# Interface changes in a minibinder against ribosomal RNA methyltransferase H

Target, bacterial ribosomal RNA large subunit methyltransferase H: MKEFHLITVGKLKDKHLEAIEADYLKRIKNPKLILHEVKASADHPETEAKNVIKKVETLSSDSKMILLTEFGTEYDSQKFSRWLSTEIQNHCLIFVVCGAQGPSSALKEKAHFQLSLSALTLPHKLARILLVEQLYRAQTIREGHPYHN

Starting design, a 76-residue minibinder: QHLKFKNFKEFLEYKKKQGYLRGHHYLFRAIIALVQFKQSFPNFDEEAEEEALKALAEFHKEPRKEEEEEEEAAQQ

In silico complex, binder last:
């Protein structure tokens, strides 16, 4: 069984957000979601990008890097679930949520796909929580669970 | 006129009463509400943020409509 990976730049550093995230993480089981932290380096965005890319490379040679960006592709929940189902048949999926400064140009150029959760600019910690919730929601759609309804 | 709220918890309760937070996208809408509230409060300090995140987490823990509907159906 393949796994989803989520690379985050920096820590949540908030117990309330951590509680929300943990609640969804324990429910994401098929495939599981594995979190990886890369240290934040706001003064050196190219260093952050290099560290993310290095982490992606250590996780899998046959992977697709999916970068969360403001202007990436936006899906409704049904389309997102179908897209994930297709992609996981062919690739190991690695999601990336950048830190407060957002994704660098180098990281955007390396990403295989850019995903947007909302046209509204979201603080990175809230974007992280929403992504985890949306991955759980996509699982419930695949499994026919009423959470989505 | 203009509605004024003391904190995010009051704003969130107002949005709940208007039905904005109903339905399956409740967390997404609550997060959007938080972003909107923060933008309306230019002096949104660290204490206000902590209180807002606490309110968000409390809202997330409230019973979901699907669970309540399932319980009612099971009692028939």
């Amino acid at each position: 069984m393949k796994e989803f990976h989520l690379i985050t730049v920096g820590k949540l550093k908030d117990k309330h957000l951590e509680a929300i995230e943990a609640d969804y993480l324990k429910r994401i089981k098929n495939p599981k979601l594995i979190l990886h932290e890369v240290k934040a380096s706001a003064d050196h965005p190219e260093t952050e990008a290099k560290n993310v890319i290095k982490k992606v490379e250590t996780l899998s040679s046959d992977s697709k890097m999916i970068l969360l960006t403001e202007f990436g592709t936006e899906y409704d929940s049904q389309k997102f679930s179908r897209w994930l189902s297709t992609e996981i048949q062919n690739h190991c999926l690695i999601f990336v949520v950048c830190g407060a400064q957002g994704p660098s140009s180098a990281l955007k150029e390396k990403a295989h796909f850019q995903l947007s959760l909302s046209a509204l600019t979201l603080p990175h910690k809230l974007a992280r929580i929403l992504l985890v919730e949306q991955l759980y929601r996509a699982q419930t759609i695949r499994e026919g669970h009423p959470y989505h309804n | 006129q203009h509605l004024k709220f003391k904190n995010f918890k009051e704003f969130l309760e107002y949005k709940k009463k208007q039905g904005y937070l109903r339905g399956h996208h409740y967390l997404f809408r609550a997060i959007i509400a938080l972003v909107q509230f923060k933008q309306s409060f230019p002096n949104f300090d660290e204490e206000a943020e902590e209180e807002a995140l606490k309110a968000l987490a409390e809202f997330h823990k409230e019973p979901r409509k699907e669970e309540e509907e399932e319980e009612e159906a099971a009692q028939q």

The site combined hydrophobic target residues (Leu17, Ile20, Leu120, Leu126 and Leu130) with Tyr24 and polar groups such as Asp14, His16, Asp23, Glu133 and Arg137. The binder met it mainly with helix 2, the loop before that helix, and helix 3. All structures and effects described here are computed predictions, unverified by experiment.

Each step altered the best design so far, and its changes were carried forward only if they improved on that design.

## Step 1: L34F and E50L

Together, L34F and E50L seemed to hurt predicted binding severely. In helix 2, Leu34 had rested against target Leu126. In helix 3, Glu50 had hydrogen-bonded to target His16 while lying near the like-charged Asp14. The variant could not be placed reliably on the target, so neither change could be singled out.

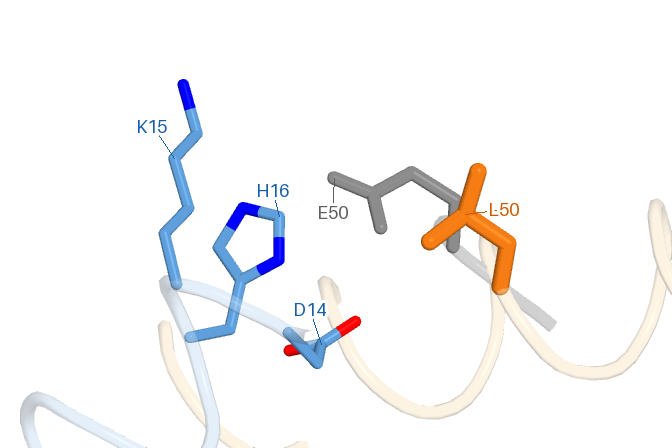
E50L beside target Asp14, Lys15 and His16, with the old side chain gray, the new one orange and target residues blue. Only one of the repeated predictions is pictured each time, with dashes for its possible hydrogen bonds; the text counts only contacts that most of the models share.

## Step 2: L27E and E50R

In the L27E/E50R variant, the binder's modelled hold was far weaker. Leu27, in helix 2, had lain against target Tyr24 and Glu133, so a glutamate there may have been repelled by Glu133. The binding mode became too uncertain to test this or to assess Arg50.

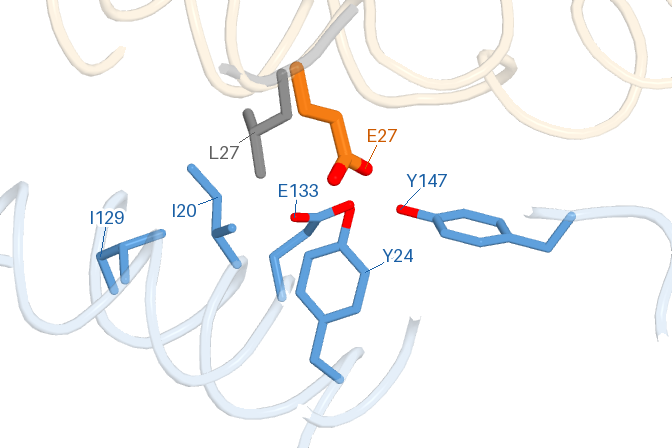
L27E laid onto the earlier pose, with target Ile20, Tyr24, Ile129, Glu133 and Tyr147.

## Step 3: A57Y

The A57Y variant was expected to bind more strongly than the starting design. Ala57, in helix 3, had touched target His16 and Ile20. Tyrosine kept both and reached Ala19, probably because its broad ring covered more of the target helix.

Binder Lys61 also gained a salt bridge to target Asp23. Binder Glu50 lost both its hydrogen bond to His16 and its unfavorable proximity to Asp14, and binder His24 stopped packing against target Arg137. A57Y was carried forward.

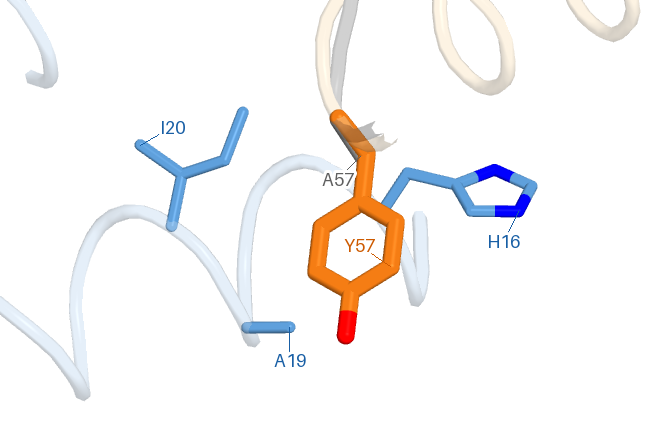
A57Y with target His16, Ala19 and Ile20.

## Step 4: Y26A and Q39N

With Y26A and Q39N, predicted affinity was neither raised nor lowered. Tyr26 had hydrogen-bonded to target Tyr24, and Gln39 had grazed target Leu120. Neither shorter replacement in helix 2 held a contact, and binder Phe28 and Val35 slipped from target Ser118 and Leu120, respectively. These interactions appeared dispensable.

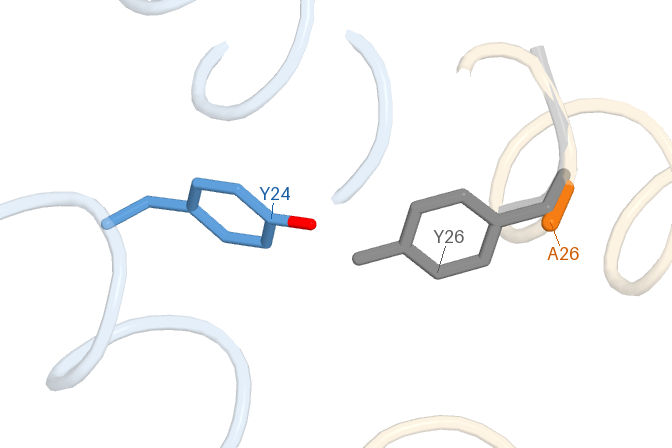
Y26A with target Tyr24.

## Step 5: Y57R

Y57R appeared to cost a great deal of predicted binding. Arginine still lay against target His16, Ala19 and Ile20, but the salt bridge from binder Lys61 to target Asp23 disappeared, as did binder Val35's contact with Leu120. A flexible, charged chain may have suited this partly hydrophobic patch less well than either alanine or tyrosine.

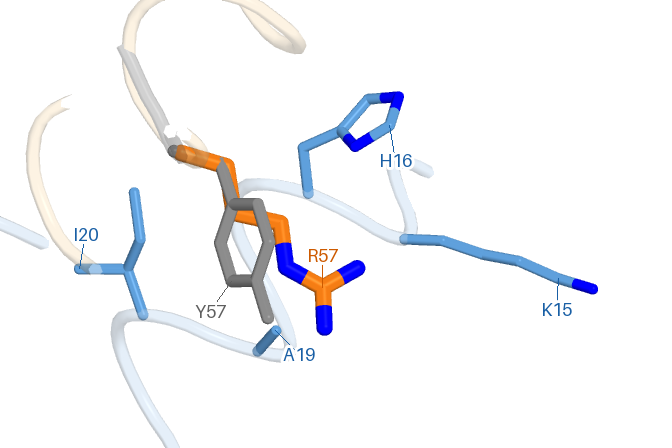
Y57R with target Lys15, His16, Ala19 and Ile20.

## Step 6: E66M and E71N

The modelled grip of the E66M/E71N variant was essentially unchanged. Neither helix 4 position engaged the target consistently before or after, which probably explains why removing these charges mattered little.

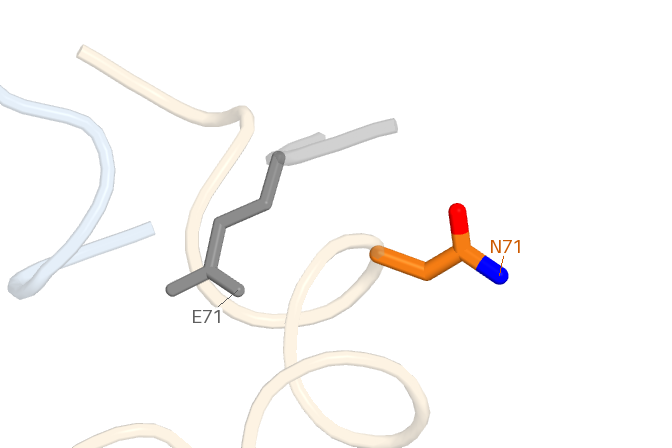
E71N, with the old binder laid onto the new pose and no target residue close enough to draw.

## Step 7: L27D and L53R

The L27D/L53R variant was predicted to bind far more weakly than the best design so far. Asp27 hydrogen-bonded to target Tyr24 but gave up leucine's contact with Glu133. Arg53, in helix 3, kept leucine's contacts with target Asp14 and Leu17 and formed a salt bridge with Asp14, but it also approached the positive Lys125. Among other shifts, binder Leu56 lost target Ile20.

The new polar bonds apparently did not repay the cost of placing charges where leucines had been, although the two changes could not be separated.

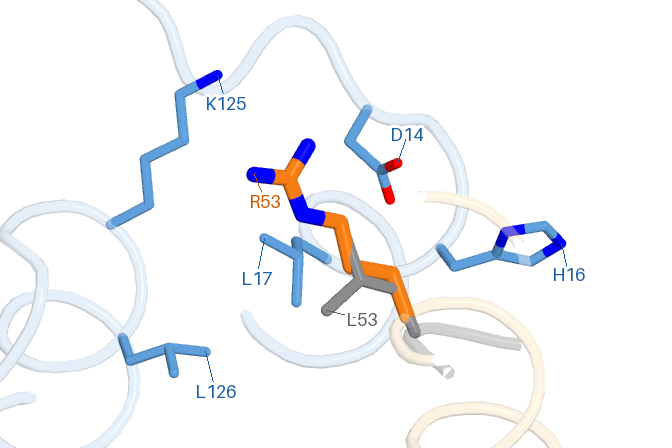
L53R with target Asp14, His16, Leu17, Lys125 and Leu126.

## Step 8: H25N

After H25N, computed affinity stayed about level. His25, in the loop before helix 2, had leaned on target Arg137, whereas the smaller asparagine only brushed Arg137 and Gln134. Binder Tyr26 also lost its hydrogen bond to target Tyr24, with little apparent consequence.

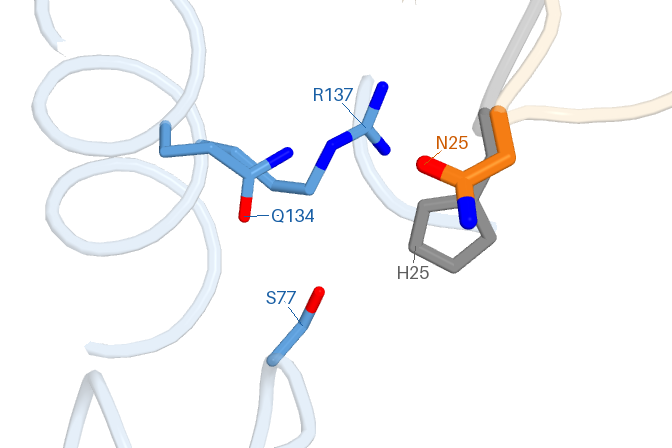
H25N with target Ser77, Gln134 and Arg137.

## Step 9: E70A

E70A seemed neutral for predicted binding. Glu70, in helix 4, had only skimmed target Pro146 and Asn149, so little was lost when alanine fell out of reach.

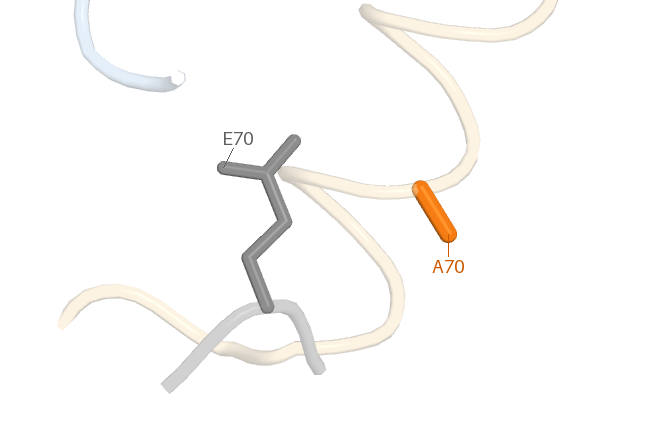
E70A, with the old binder laid onto the new pose and no target residue near enough to show.

## Step 10: L34V and K61N

In the L34V/K61N variant, the modelled hold was weaker. Val34 still met target Leu126, but the shorter, neutral Asn61 could not replace lysine's salt bridge from helix 3 to target Asp23. Binder Tyr26 and Val35 also lost contacts. The missing charge pair was a plausible cause, though poorer packing by valine could have contributed.

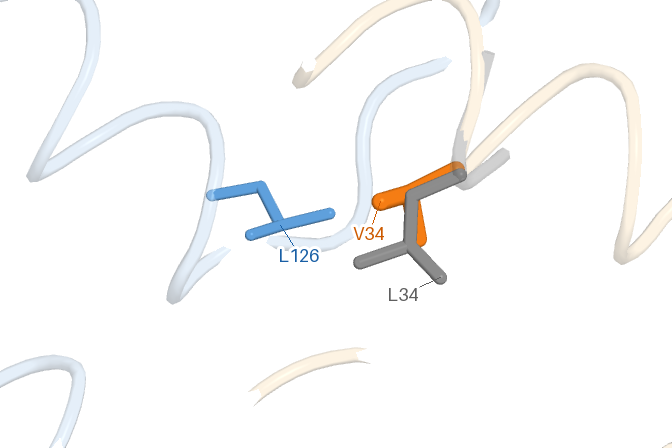
L34V with target Leu126.

## Step 11: K54E

The K54E variant was expected to bind on par with the best design so far. Both side chains lay against target His16 from helix 3, suggesting that this contact depended little on charge. Binder Val35 drew away from target Leu120 without evident cost.

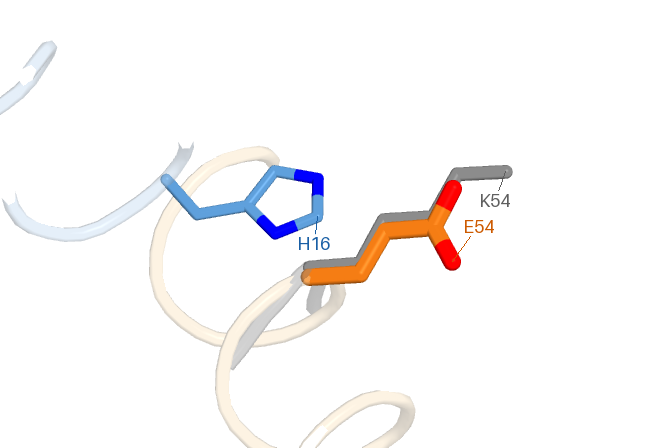
K54E with target His16.

## Step 12: F28M and E70Q

With F28M and E70Q, predicted affinity barely moved. Met28, in helix 2, kept phenylalanine's contact with target Leu130 but not with Ser118, so a flexible hydrophobic chain appeared to serve in place of the ring. Gln70, like glutamate, only grazed target Pro146 and Asn149.

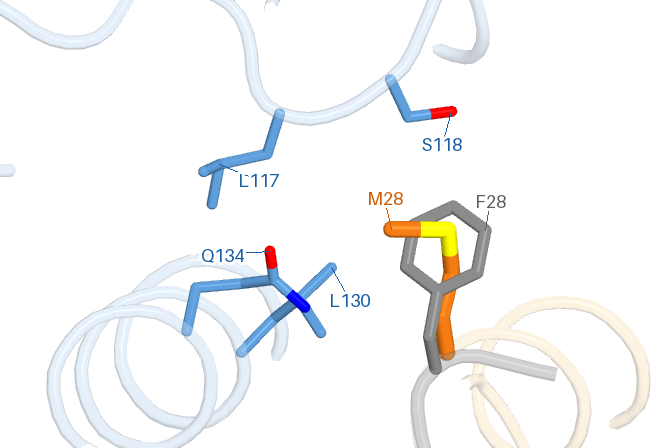
F28M with target Leu117, Ser118, Leu130 and Gln134.

## Step 13: H24G and L53Y

H24G and L53Y together seemed to help predicted binding. In the loop, Gly24 retained histidine's backbone hydrogen bond to target Arg137 and added a backbone-to-backbone bond with Asn149, perhaps because glycine can adopt conformations that other residues cannot. Tyr53 met target Asp14 and Leu17, as leucine had, and offered a larger uncharged surface. Neither change was tested alone, so the gain belonged to the pair, and both were carried forward.

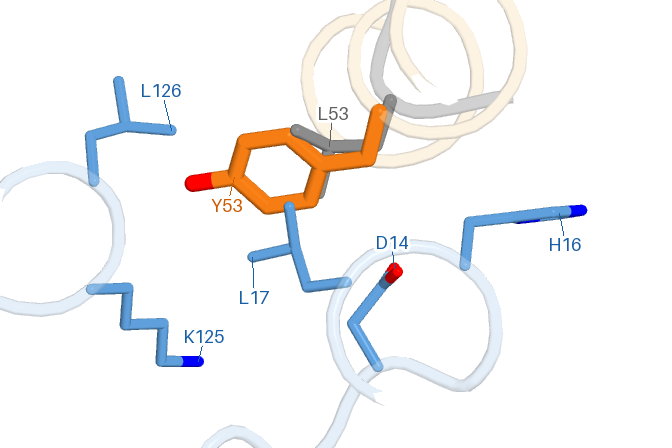
L53Y with target Asp14, His16, Leu17, Lys125 and Leu126.

## Step 14: V35S and L56Q

The V35S/L56Q variant's computed hold was far weaker, and no dependable binding mode emerged. Val35 had lightly touched target Thr121, Leu122, Pro123 and Leu126, while Leu56 had rested on target Ile20 from helix 3. Making both positions polar may have undermined the interface or the binder's own fold.

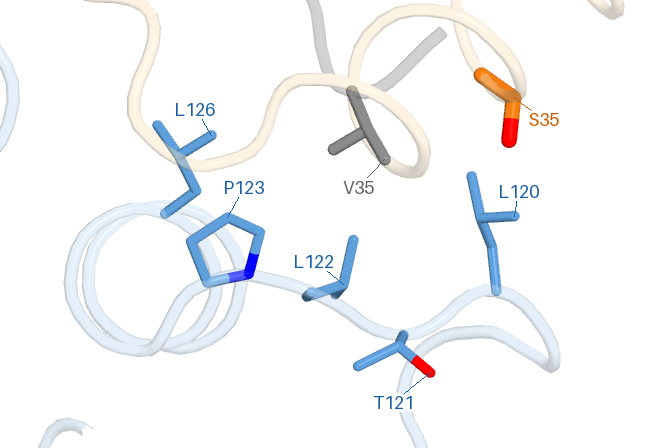
V35S laid onto the earlier pose, with target Leu120, Thr121, Leu122, Pro123 and Leu126.

## Step 15: H25N

Retested alongside Gly24 and Tyr53, H25N was predicted to bind about as well as the best design so far. Asparagine traded histidine's packing against target Arg137 for a hydrogen bond to Gln134, apparently an even exchange.

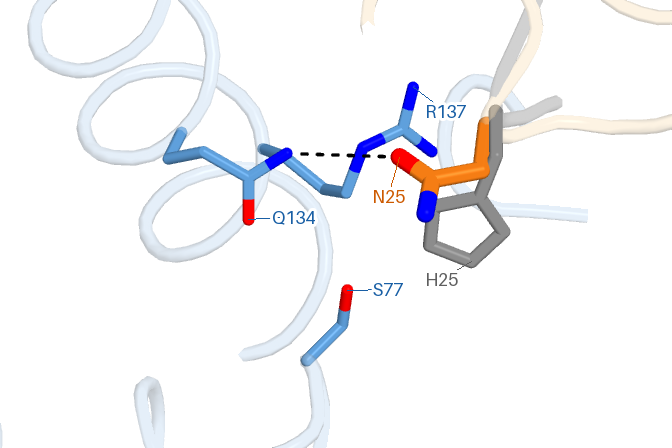
H25N with target Ser77, Gln134 and Arg137.

## Step 16: H25N and I32E

Combining H25N with I32E neither raised nor lowered modelled affinity. Asn25 stayed against target Arg137 and hydrogen-bonded to both it and Gln134. Glu32, in helix 2, kept isoleucine's contact with target Leu120 and added a hydrogen bond to Ser118. These bonds may only have replaced ones that the polar groups would otherwise make with water.

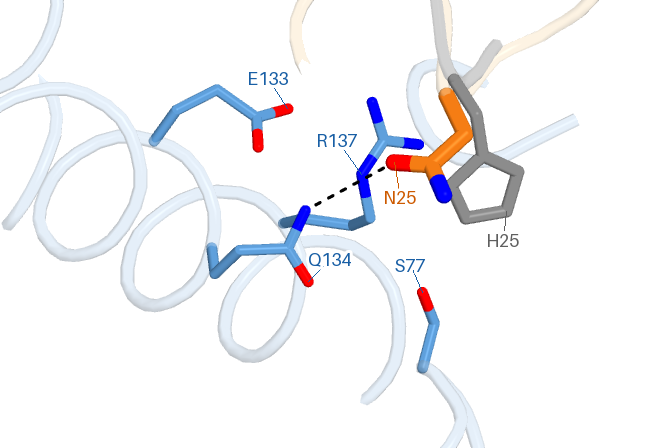
H25N with target Ser77, Glu133, Gln134 and Arg137.

## Step 17: V35T and Q39E

V35T with Q39E appeared to leave predicted binding where it was. Thr35 settled against target Leu122 and Pro123, which valine had only brushed, and Glu39 came within slight reach of target Thr121. Binder Tyr26 lost its bond to target Tyr24. Threonine keeps valine's branched shape, which may explain why its hydroxyl was tolerated.

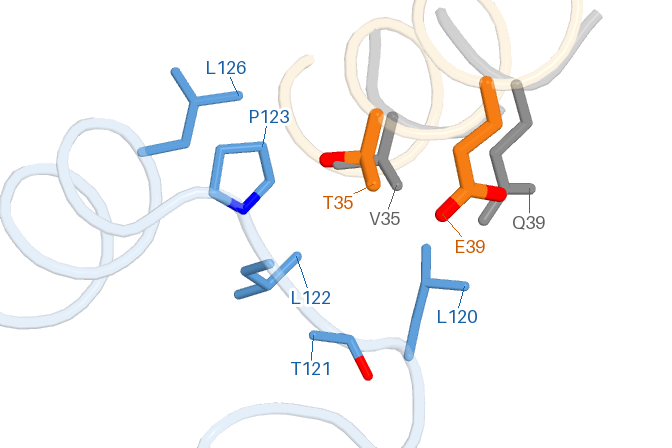
V35T and Q39E with target Leu120, Thr121, Leu122, Pro123 and Leu126.

## Step 18: I32E

With I32E alone, the modelled hold was about the same. Glutamate again lay against target Leu120, this time without the Ser118 hydrogen bond. Its methylene groups may have stood in for isoleucine while the charge stayed exposed to water.

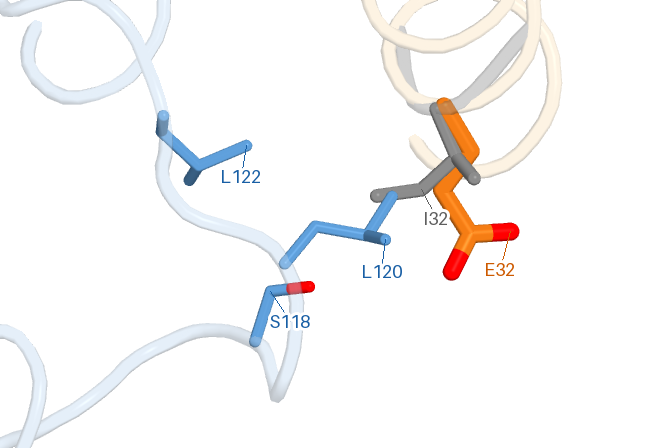
I32E with target Ser118, Leu120 and Leu122.

## Step 19: E70A

On this background, the E70A variant was again expected to match the best design so far in binding. Neither glutamate nor alanine made lasting contact with the target, consistent with a peripheral role for helix 4.

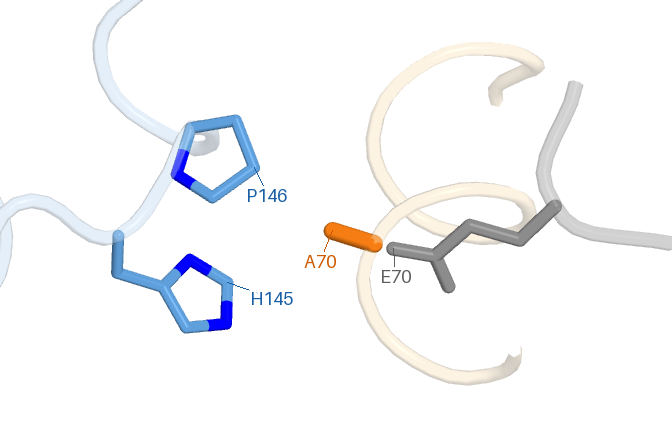
E70A, with the old binder laid onto the new pose, beside target His145 and Pro146.

## Final design

The best design overall came from step 13 and carried H24G, L53Y and A57Y. It was predicted to bind better than the starting design, through a confidently modelled interface.

Final sequence: QHLKFKNFKEFLEYKKKQGYLRGGHYLFRAIIALVQFKQSFPNFDEEAEEEAYKALYEFHKEPRKEEEEEEEAAQQ

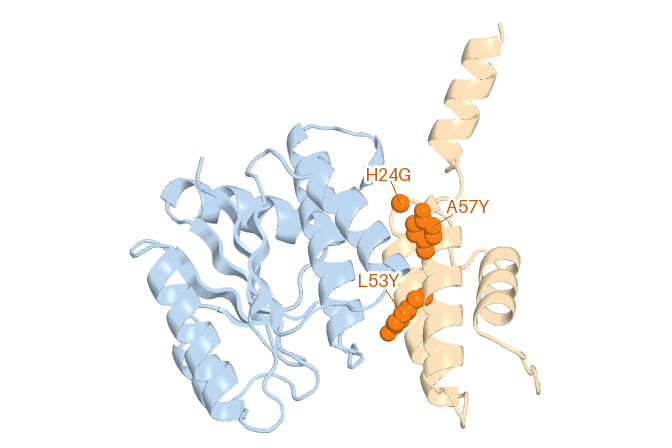
The whole final complex, with the target pale blue, the binder pale orange and side chains that differ from the start as orange spheres.

## What the predictions favor

On binder helix 3, the predictions favored tyrosine at position 57, across target His16, Ala19 and Ile20. This was the only gain traced to a single change. They also favored Tyr53 beside target Asp14 and Leu17, paired with Gly24, whose backbone bonded to target Arg137 and Asn149. Leu56 and His60 covered target Ile20, while His60 and the positive Lys61 engaged target Asp23.

On helix 2, the favored surface was hydrophobic, with Leu27 against target Tyr24 and Glu133, and Phe28, Ile31 and Leu34 over target Leu126 and Leu130. Methionine could serve at position 28 and threonine at 35. Binder positions 25, 26, 32, 39 and 54, and the tested positions in helix 4, tolerated substitution without a predicted gain.

The predictions argued most directly against arginine at position 57. Evidence from paired changes also discouraged acidic residues at 27, arginine at 53, polar residues at 35 and 56 together, and replacing Leu34 or Lys61. Both variants that altered Glu50 fared badly, but its role remained unresolved. Overall, the models favored uncharged coverage of the target's hydrophobic patches, and added side-chain hydrogen bonds were not enough to raise predicted affinity.